# Refining a minibinder against Replication protein B

The target is Replication protein B from Levilactobacillus, and the starting design is a helical minibinder of 63 residues. Every structure and binding outcome here is a computer prediction rather than a measurement.

Target sequence: MSNKKNGYSIKKIADLIGVSKMKVYRAITRNHYKEQYKVGQTLYFDETVKNLLEKELKEVSVTEDHNTEQKDYLVDELKDRVQSQQEQIVKLTRLLDQSQQLQLMAENKIKQLENKMTDEQDRKDSVEEPVQTSNVDNTVAKAERGFWSRLFKR

Starting binder: PNLEEVERAIEELRRAPPALAEFNRRFADYLARALRRLGESEEARRVLMEILRQFAEIARQIQ

The predicted pose of the binder on its target:
Amino acid sequence: MSNKKNGYSIKKIADLIGVSKMKVYRAITRNHYKEQYKVGQTLYFDETVKNLLEKELKEVSVTEDHNTEQKDYLVDELKDRVQSQQEQIVKLTRLLDQSQQLQLMAENKIKQLENKMTDEQDRKDSVEEPVQTSNVDNTVAKAERGFWSRLFKR
Amino acid sequence: PNLEEVERAIEELRRAPPALAEFNRRFADYLARALRRLGESEEARRVLMEILRQFAEIARQIQ
């Protein structure tokens, strides 16, 4: 496998010519060149295909490559930014969900503490009447589903 | 933890990273009201501080 095969990978051809791997790939696809053999996921091409690519792409590279190379670079940069932003959105979404779950747990614990404190107050005072001023704000106000919508503006 | 420590932690929640600032501000106001009602209880101060520590950990993961 190693001694007779002199194949050229897309990366090696791109390095030899001085162009991006994307340009080599596009030229192979455009011309329908077939690989000589494949190792794993890497395709290898013979020297005839390499020379054809070299002739085609060196002429293009010399004459107009500045504008095309800048466009390809900008497109790749934008794709990387989109992917990075997507990853950040996923991370922030998970952290927001975690924060919302913590808020629900915190509210439940606070309500438990308030109930415990109210019960202790009632037993110690024995006075009774004033307790009903605990008019509770009306929890009659909306059910909790409406509470979260108003708190977060939706 | 004493009242000042819990108040400082609530203020840190209110100043959370800009991505969560509006969300945390309203919850910090809720916690501040709860502290005023329950702050005489050491048990309540411990519970509030533990809640605030968990939120501080989430905020660190955003940065």

The binder lays its second and third helices along a helical stretch of the target. At one end, binder Ile58, Gln61 and Ile62 gather around target Leu95. In the middle, binder Phe23, Phe27 and Phe55 meet target Gln103, while binder Ile51 covers target Ala106. At the other end, binder Arg37 and Glu43 form salt bridges with target Glu114 and Lys116, respectively.

Each candidate makes one or two replacements in the parent, the best binder so far.

## Candidate 1

Tryptophan goes in place of Arg26, a second-helix residue with no consistent target contact. The predicted complex is about as tight as the parent's. The new ring reaches target Phe147, apparently to little benefit, and Arg26 stays.

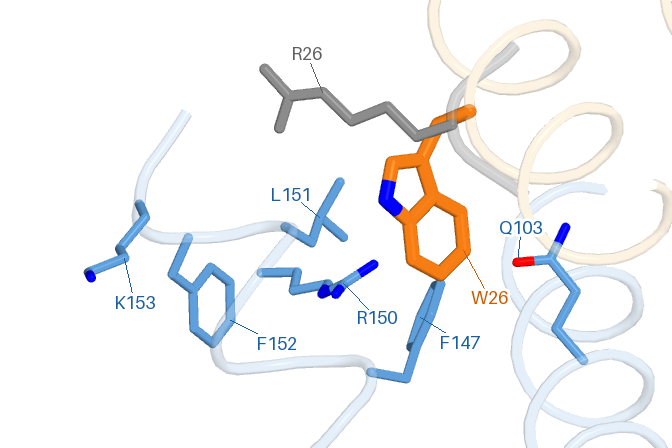
Tryptophan (orange) in place of Arg26 (gray), with target residues including Gln103 and Phe147 in blue. In every panel, a dashed line is a polar contact in that particular model; a bond that most other predictions lack is treated as absent in the text.

## Candidate 2

Threonine goes in place of Phe27, which touches target Gln103, and isoleucine in place of Leu38, which meets target Glu114 and Met117. Predicted affinity is maintained. Thr27 hydrogen-bonds to target Gln103 and Ile38 adds target Ile110 and Leu113, while binder Ile58 loses target Ser99. Gains and losses may cancel, and neither replacement is kept.

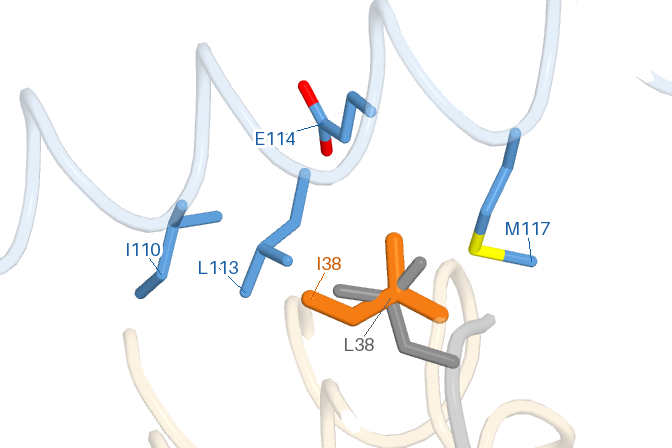
Isoleucine in place of Leu38, with target Ile110, Leu113, Glu114 and Met117.

## Candidate 3

Asparagine goes in place of Phe23, whose ring extends from the second helix to target Leu96, Gln100 and Gln103. This sequence is modelled to bind more tightly. Asn23 only grazes target Gln103, so added contact does not explain the gain. A small amide may suit these polar glutamines better than a bulky hydrophobic ring. This candidate becomes the parent.

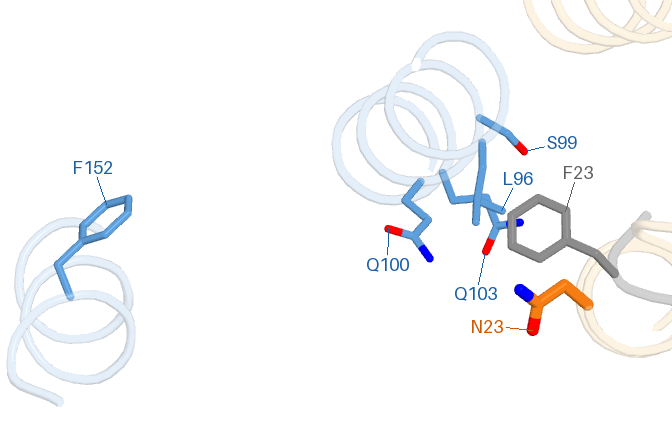
Asparagine in place of Phe23, with target Leu96, Ser99, Gln100 and Gln103.

## Candidate 4

On the third helix, tyrosine goes in place of Gln54, which rests against target Leu102. The replacement is expected to leave binding as it is. Tyr54 keeps that contact and adds target Trp148 and Phe152, but binder Leu38 loses target Leu113 and binder Ile58 loses target Gln98, possibly offsetting the gain. Gln54 stays.

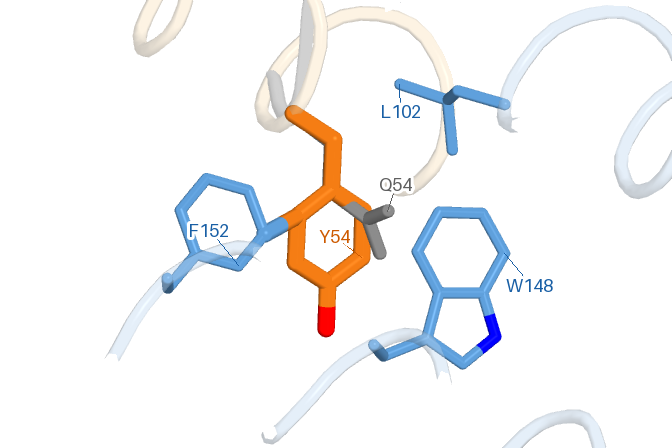
Tyrosine in place of Gln54, overlaid with target Leu102, Trp148 and Phe152.

## Candidate 5

Valine goes in place of Leu38, which in this parent touches target Leu113, Glu114 and Met117, and serine in place of Ile51, which covers target Ala106. Given both, the binder is predicted to bind far worse. No reliable bound arrangement emerges, so new contacts cannot be read. Serine may remove useful hydrophobic cover from the middle of the interface, though the pair does not separate the two effects. The parent stands.

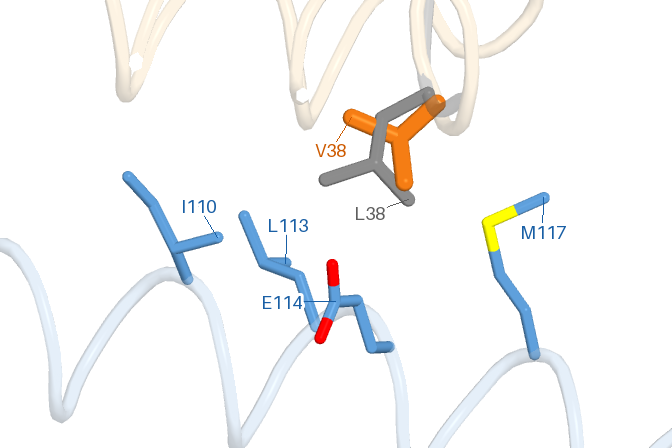
Valine in place of Leu38, laid onto the parent's pose with target Leu113, Glu114 and Met117.

## Candidate 6

Leucine goes in place of Phe27, now against target Gln103 and Ala106, and arginine in place of Gln54, beside target Leu102. The modelled complex is about as tight as before. Leu27 retains target Gln103 and Arg54 retains target Leu102, while binder Phe55 loses target Ser99. Both new side chains may offer enough nonpolar surface to stand in, but neither is carried forward.

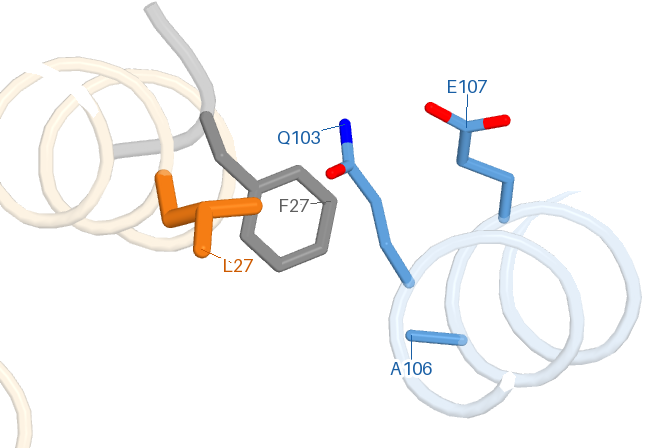
Leucine in place of Phe27, with target Gln103, Ala106 and Glu107.

## Candidate 7

Glycine goes in place of Ala34, which touches target Ile110, and valine in place of Ile51, over target Ala106. Computed affinity worsens. Gly34 makes no lasting contact, while Val51 still reaches its partner. Each replacement removes a carbon from the interface, and glycine also tends to destabilize helices, so either could contribute. Both are dropped.

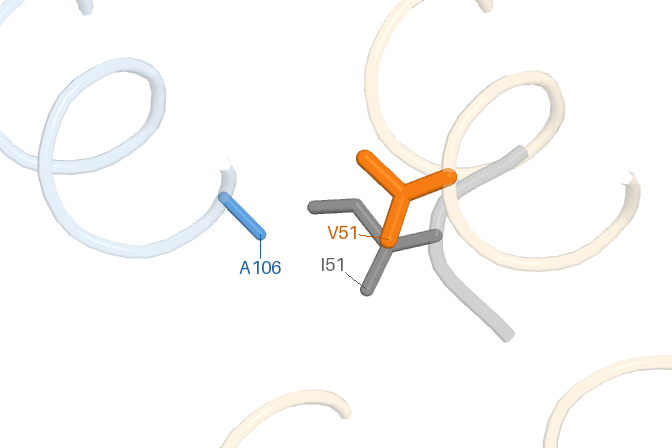
Valine in place of Ile51, with target Ala106.

## Candidate 8

Histidine goes in place of Arg37, the salt-bridge partner of target Glu114, and threonine in place of Phe55, which lies against target Ser99, Leu102 and Gln103. This sequence is predicted to bind much more loosely, and its placement is too uncertain to assign contacts. Losing the positive charge could matter, as could putting a beta-branched residue in the third helix. The parent is unchanged.

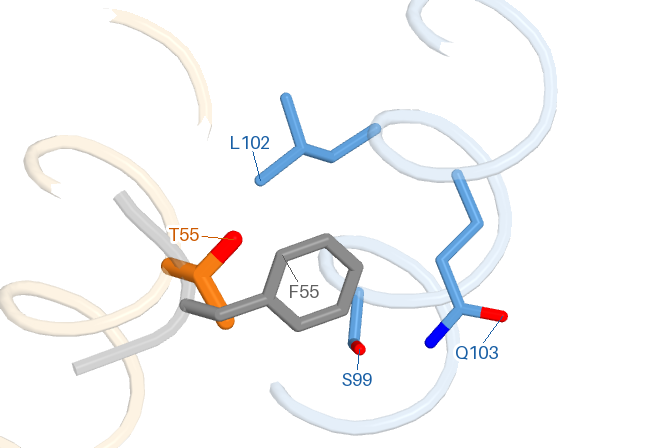
Threonine in place of Phe55, with target Ser99, Leu102 and Gln103.

## Candidate 9

Valine goes in place of Leu38, beside target Leu113, Glu114 and Met117, and alanine in place of Ile62, against target Leu92 and Leu95. The pair is expected to improve binding. Val38 keeps only target Met117 and Ala62 just brushes the two leucines, but binder Ala19 and Asn23 now reach target Leu92 and Leu96, respectively.

Less bulk at the ends may let the binder settle differently, although neither replacement can be credited alone. Valine's presence here also casts more suspicion on Ser51 in candidate 5. Val38 and Ala62 join Asn23 in the parent.

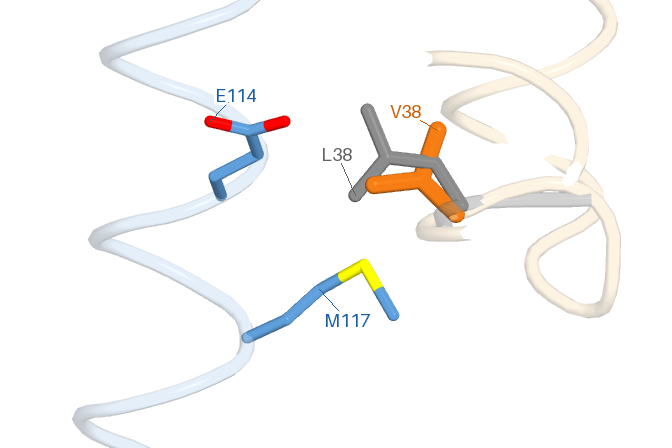
Valine in place of Leu38, overlaid with target Glu114 and Met117.

## Candidate 10

On the second helix, lysine goes in place of Tyr30, which covers target Glu107 and Ile110, and tyrosine in place of Val38, next to target Met117. With these, the binder is predicted to bind worse. Lys30 forms a salt bridge with target Glu107 but gives up Ile110. Tyr38 touches target Glu114 and Met117, and binder Val47 loses target Leu113. An exposed charge pair may not repay the lost hydrophobic packing. Neither is kept.

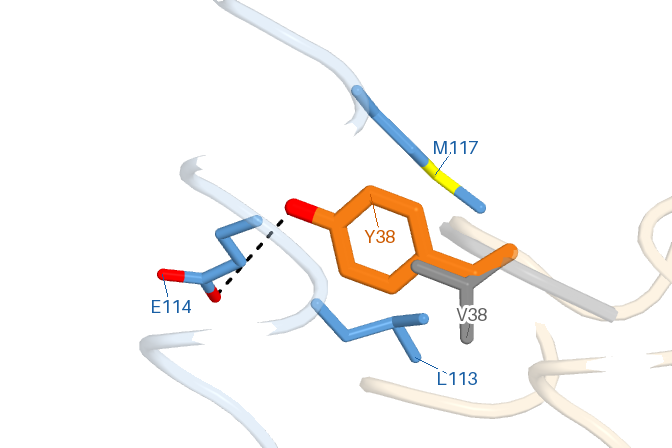
Tyrosine in place of Val38, overlaid with target Leu113, Glu114 and Met117.

## Candidate 11

Serine goes in place of Val38, by target Met117, and asparagine in place of Gln61, which touches target Leu95 and has a backbone hydrogen bond with target Lys91. The predicted complex is looser than the parent's. Both positions keep their partners, though binder Phe27 loses target Ala106. The contacts explain little; the smaller side chains may simply pack less well. The parent remains.

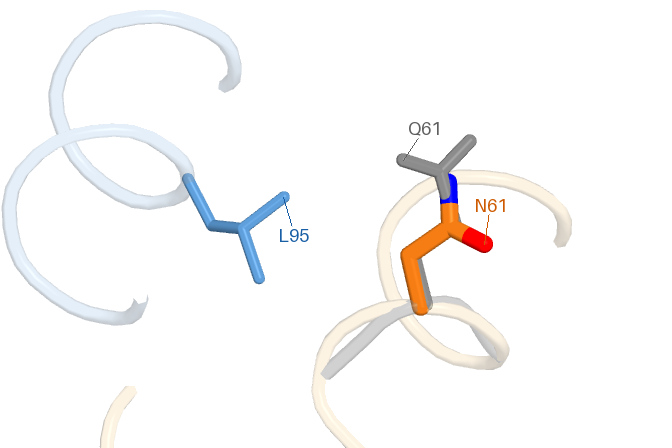
Asparagine in place of Gln61, overlaid with target Leu95.

## Candidate 12

Histidine goes in place of both Phe27, which meets target Gln103 and Ala106, and Arg37, which pairs with target Glu114. Predicted affinity holds steady. His27 hydrogen-bonds to target Ser99 and Gln103, binder Tyr30 gains target Gln103, and His37 scarcely reaches target Glu114. Either the salt bridge is dispensable or the new contacts may compensate for it. Neither histidine is adopted.

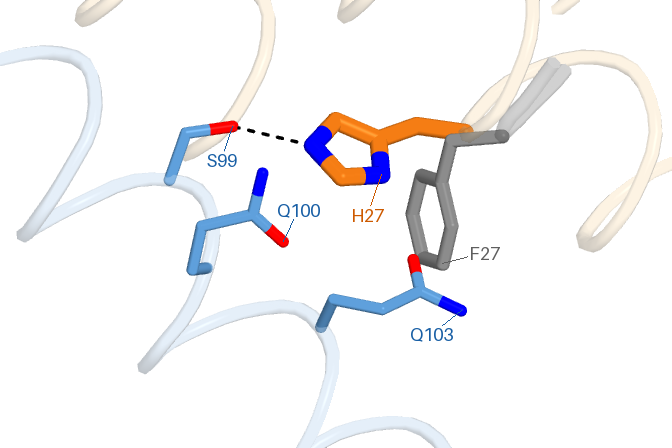
Histidine in place of Phe27, overlaid with target Ser99, Gln100 and Gln103.

## Candidate 13

On the third helix, phenylalanine goes in place of Ala44, which grazes target Leu113, and glutamate in place of Ile51, over target Ala106. This sequence is computed to bind more loosely. Phe44 contacts target Ile110 and Leu113, and Glu51 adds a salt bridge with target Lys109. However, binder Tyr30 and Leu48 lose target Ile110, and binder Phe27 loses target Ala106. The ring may displace its neighbors, or the charge may sit poorly over alanine. Both are discarded.

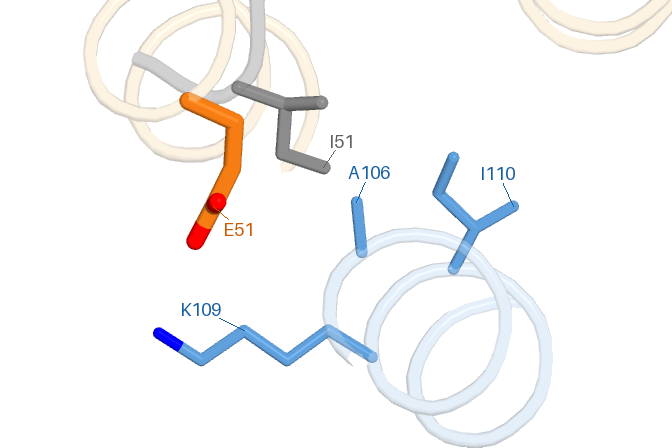
Glutamate in place of Ile51, with target Ala106, Lys109 and Ile110.

## Candidate 14

Lysine goes in place of Arg37, the partner of target Glu114. Binding is expected to stay about the same. Lys37 preserves the salt bridge, suggesting that either positive side chain serves, while binder Glu43 loses its contact with target Leu113. Arg37 stays.

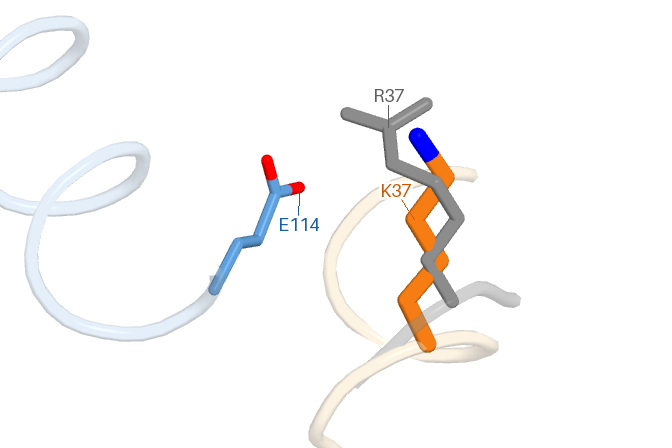
Lysine in place of Arg37, with target Glu114.

## Candidate 15

Leucine goes in place of Phe27, against target Gln103 and Ala106, and aspartate in place of the terminal Gln63, which brushes target Lys91. Given these, the binder is predicted to bind no differently. Leu27 again keeps target Gln103, and Asp63 finds no stable partner, perhaps because the chain end is too mobile. The parent is retained.

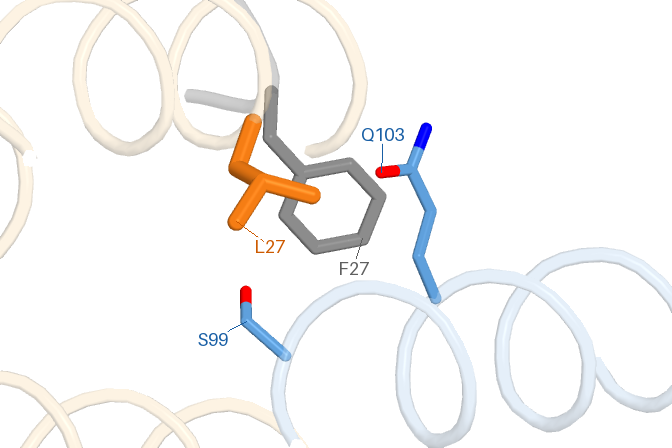
Leucine in place of Phe27, overlaid with target Ser99 and Gln103.

## Candidate 16

Tyrosine goes in place of Ala62, which lightly touches target Leu92 and Leu95. The modelled complex is looser than the parent's. Tyr62 lies against both leucines, hydrogen-bonds to target Gln88 and makes a backbone hydrogen bond with target Lys91. Elsewhere, binder Ala44 gains target Leu113 and binder Ile58 loses target Ser99. Despite its extra contacts, the large ring may shift the helix from a better position. Ala62 stays.

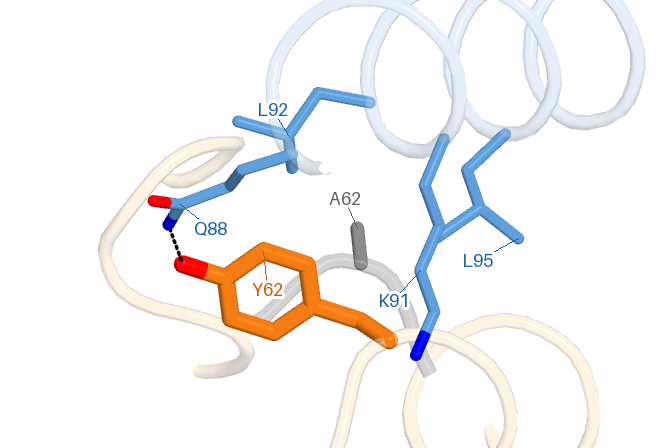
Tyrosine in place of Ala62, with target Gln88, Lys91, Leu92 and Leu95.

## Candidate 17

Tyrosine goes in place of Gln61, which engages target Lys91 and Leu95. Computed affinity falls. Tyr61 keeps both interactions, but binder Phe27 loses target Ala106 and binder Ile58 loses target Gln98. Glutamine's length and flexibility may fit this end better, which would also agree with candidate 11. Gln61 stays.

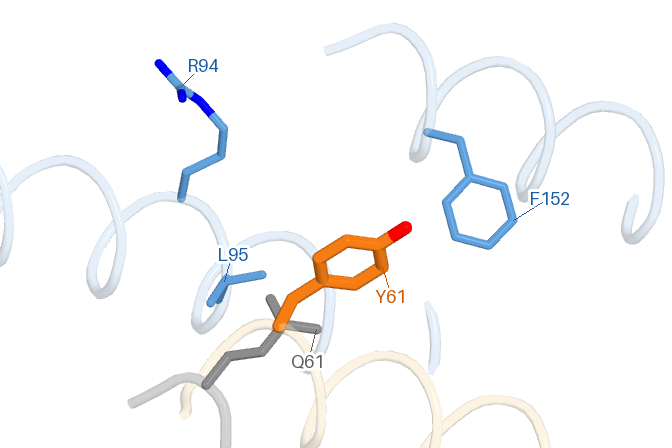
Tyrosine in place of Gln61, with target Arg94, Leu95 and Phe152.

## Candidate 18

Glycine goes in place of Pro18, a loop residue without regular target contact, and alanine in place of Phe55, against target Ser99, Leu102 and Gln103. This sequence is predicted to bind more tightly. Gly18 still has no steady partner and Ala55 only skims target Leu102. Yet binder Phe27 and Ile51 now reach that leucine, and binder Leu20 meets target Leu95.

A freer loop, the room left by the ring, or both may let neighbors close in. Alanine also suits a helix better than the threonine of candidate 8, though neither was tried alone. Both replacements enter the parent.

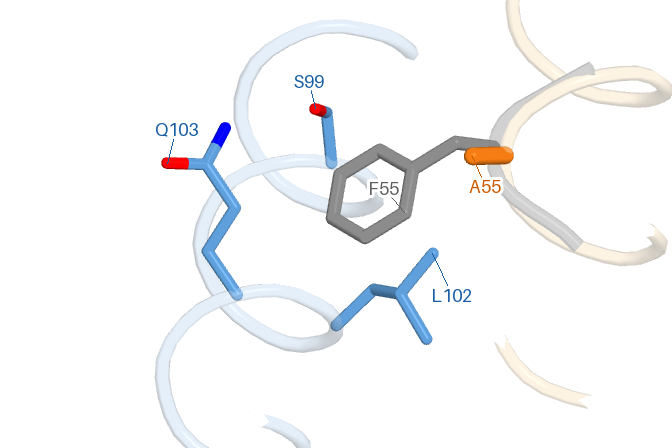
Alanine in place of Phe55, with target Ser99, Leu102 and Gln103.

## Candidate 19

Tryptophan goes in place of both Phe27, now against target Leu102, Gln103 and Ala106, and Ala62, at the edge of target Leu92 and Leu95. The pair is expected to weaken binding greatly. Trp27 keeps the same partners, while Trp62 rests on target Leu92 and Leu95 and makes a backbone hydrogen bond with target Lys91. Binder Asn23 loses target Leu96. Crowding is plausible, as with Tyr62, but the contacts alone do not explain so large a drop. Neither is kept.

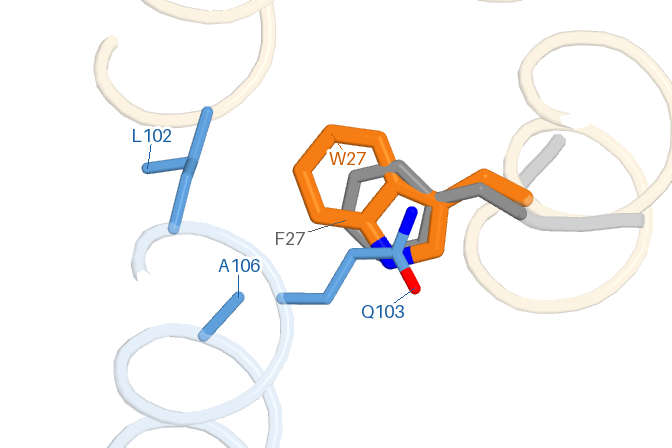
Tryptophan in place of Phe27, with target Leu102, Gln103 and Ala106.

## The resulting design

Candidate 18 is the best overall, with a confidently modelled interface and far better predicted binding than the start. It carries Gly18, Asn23, Val38, Ala55 and Ala62, each smaller than the residue it replaces.

Final binder: PNLEEVERAIEELRRAPGALAENNRRFADYLARALRRVGESEEARRVLMEILRQAAEIARQAQ

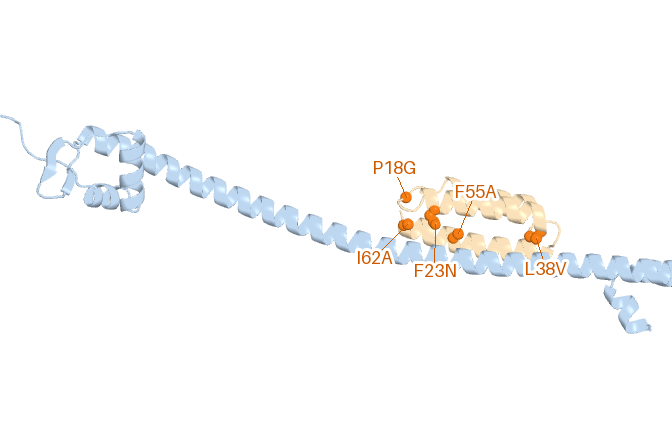
The final complex, with the target pale blue, the binder pale orange and side chains that differ from the start as orange spheres.

## What this target wants from a binder

The predictions favor a continuous hydrophobic strip along the target helix. Binder Tyr30, Ala34 and Leu48 surround target Ile110, binder Ala44 and Val47 meet target Leu113, and binder Phe27 and Ile51 share target Leu102 and Ala106. Binder Leu20, Ile58 and Gln61 continue the strip at target Leu95. Every candidate that replaces Ile51 fares worse, though always alongside another change.

They also favor modest side chains around this strip. The clearest case is binder Asn23, which in the final model hydrogen-bonds to target Ser99 and Gln103. Valine at binder position 38 and alanines at 55 and 62 are supported as parts of pairs. Arginine or lysine at binder position 37 complements target Glu114, and binder Glu43, never varied, pairs with target Lys116. Binder position 27 appears tolerant of leucine, threonine and histidine, at least while Phe55 is present.

The predictions disfavor large aromatic residues at binder positions 61 and 62 and, less certainly, trading hydrophobic packing for polar or charged groups. Extra contacts at one residue are a poor guide here, and the favored side chains appear to be those that let the whole binder sit well.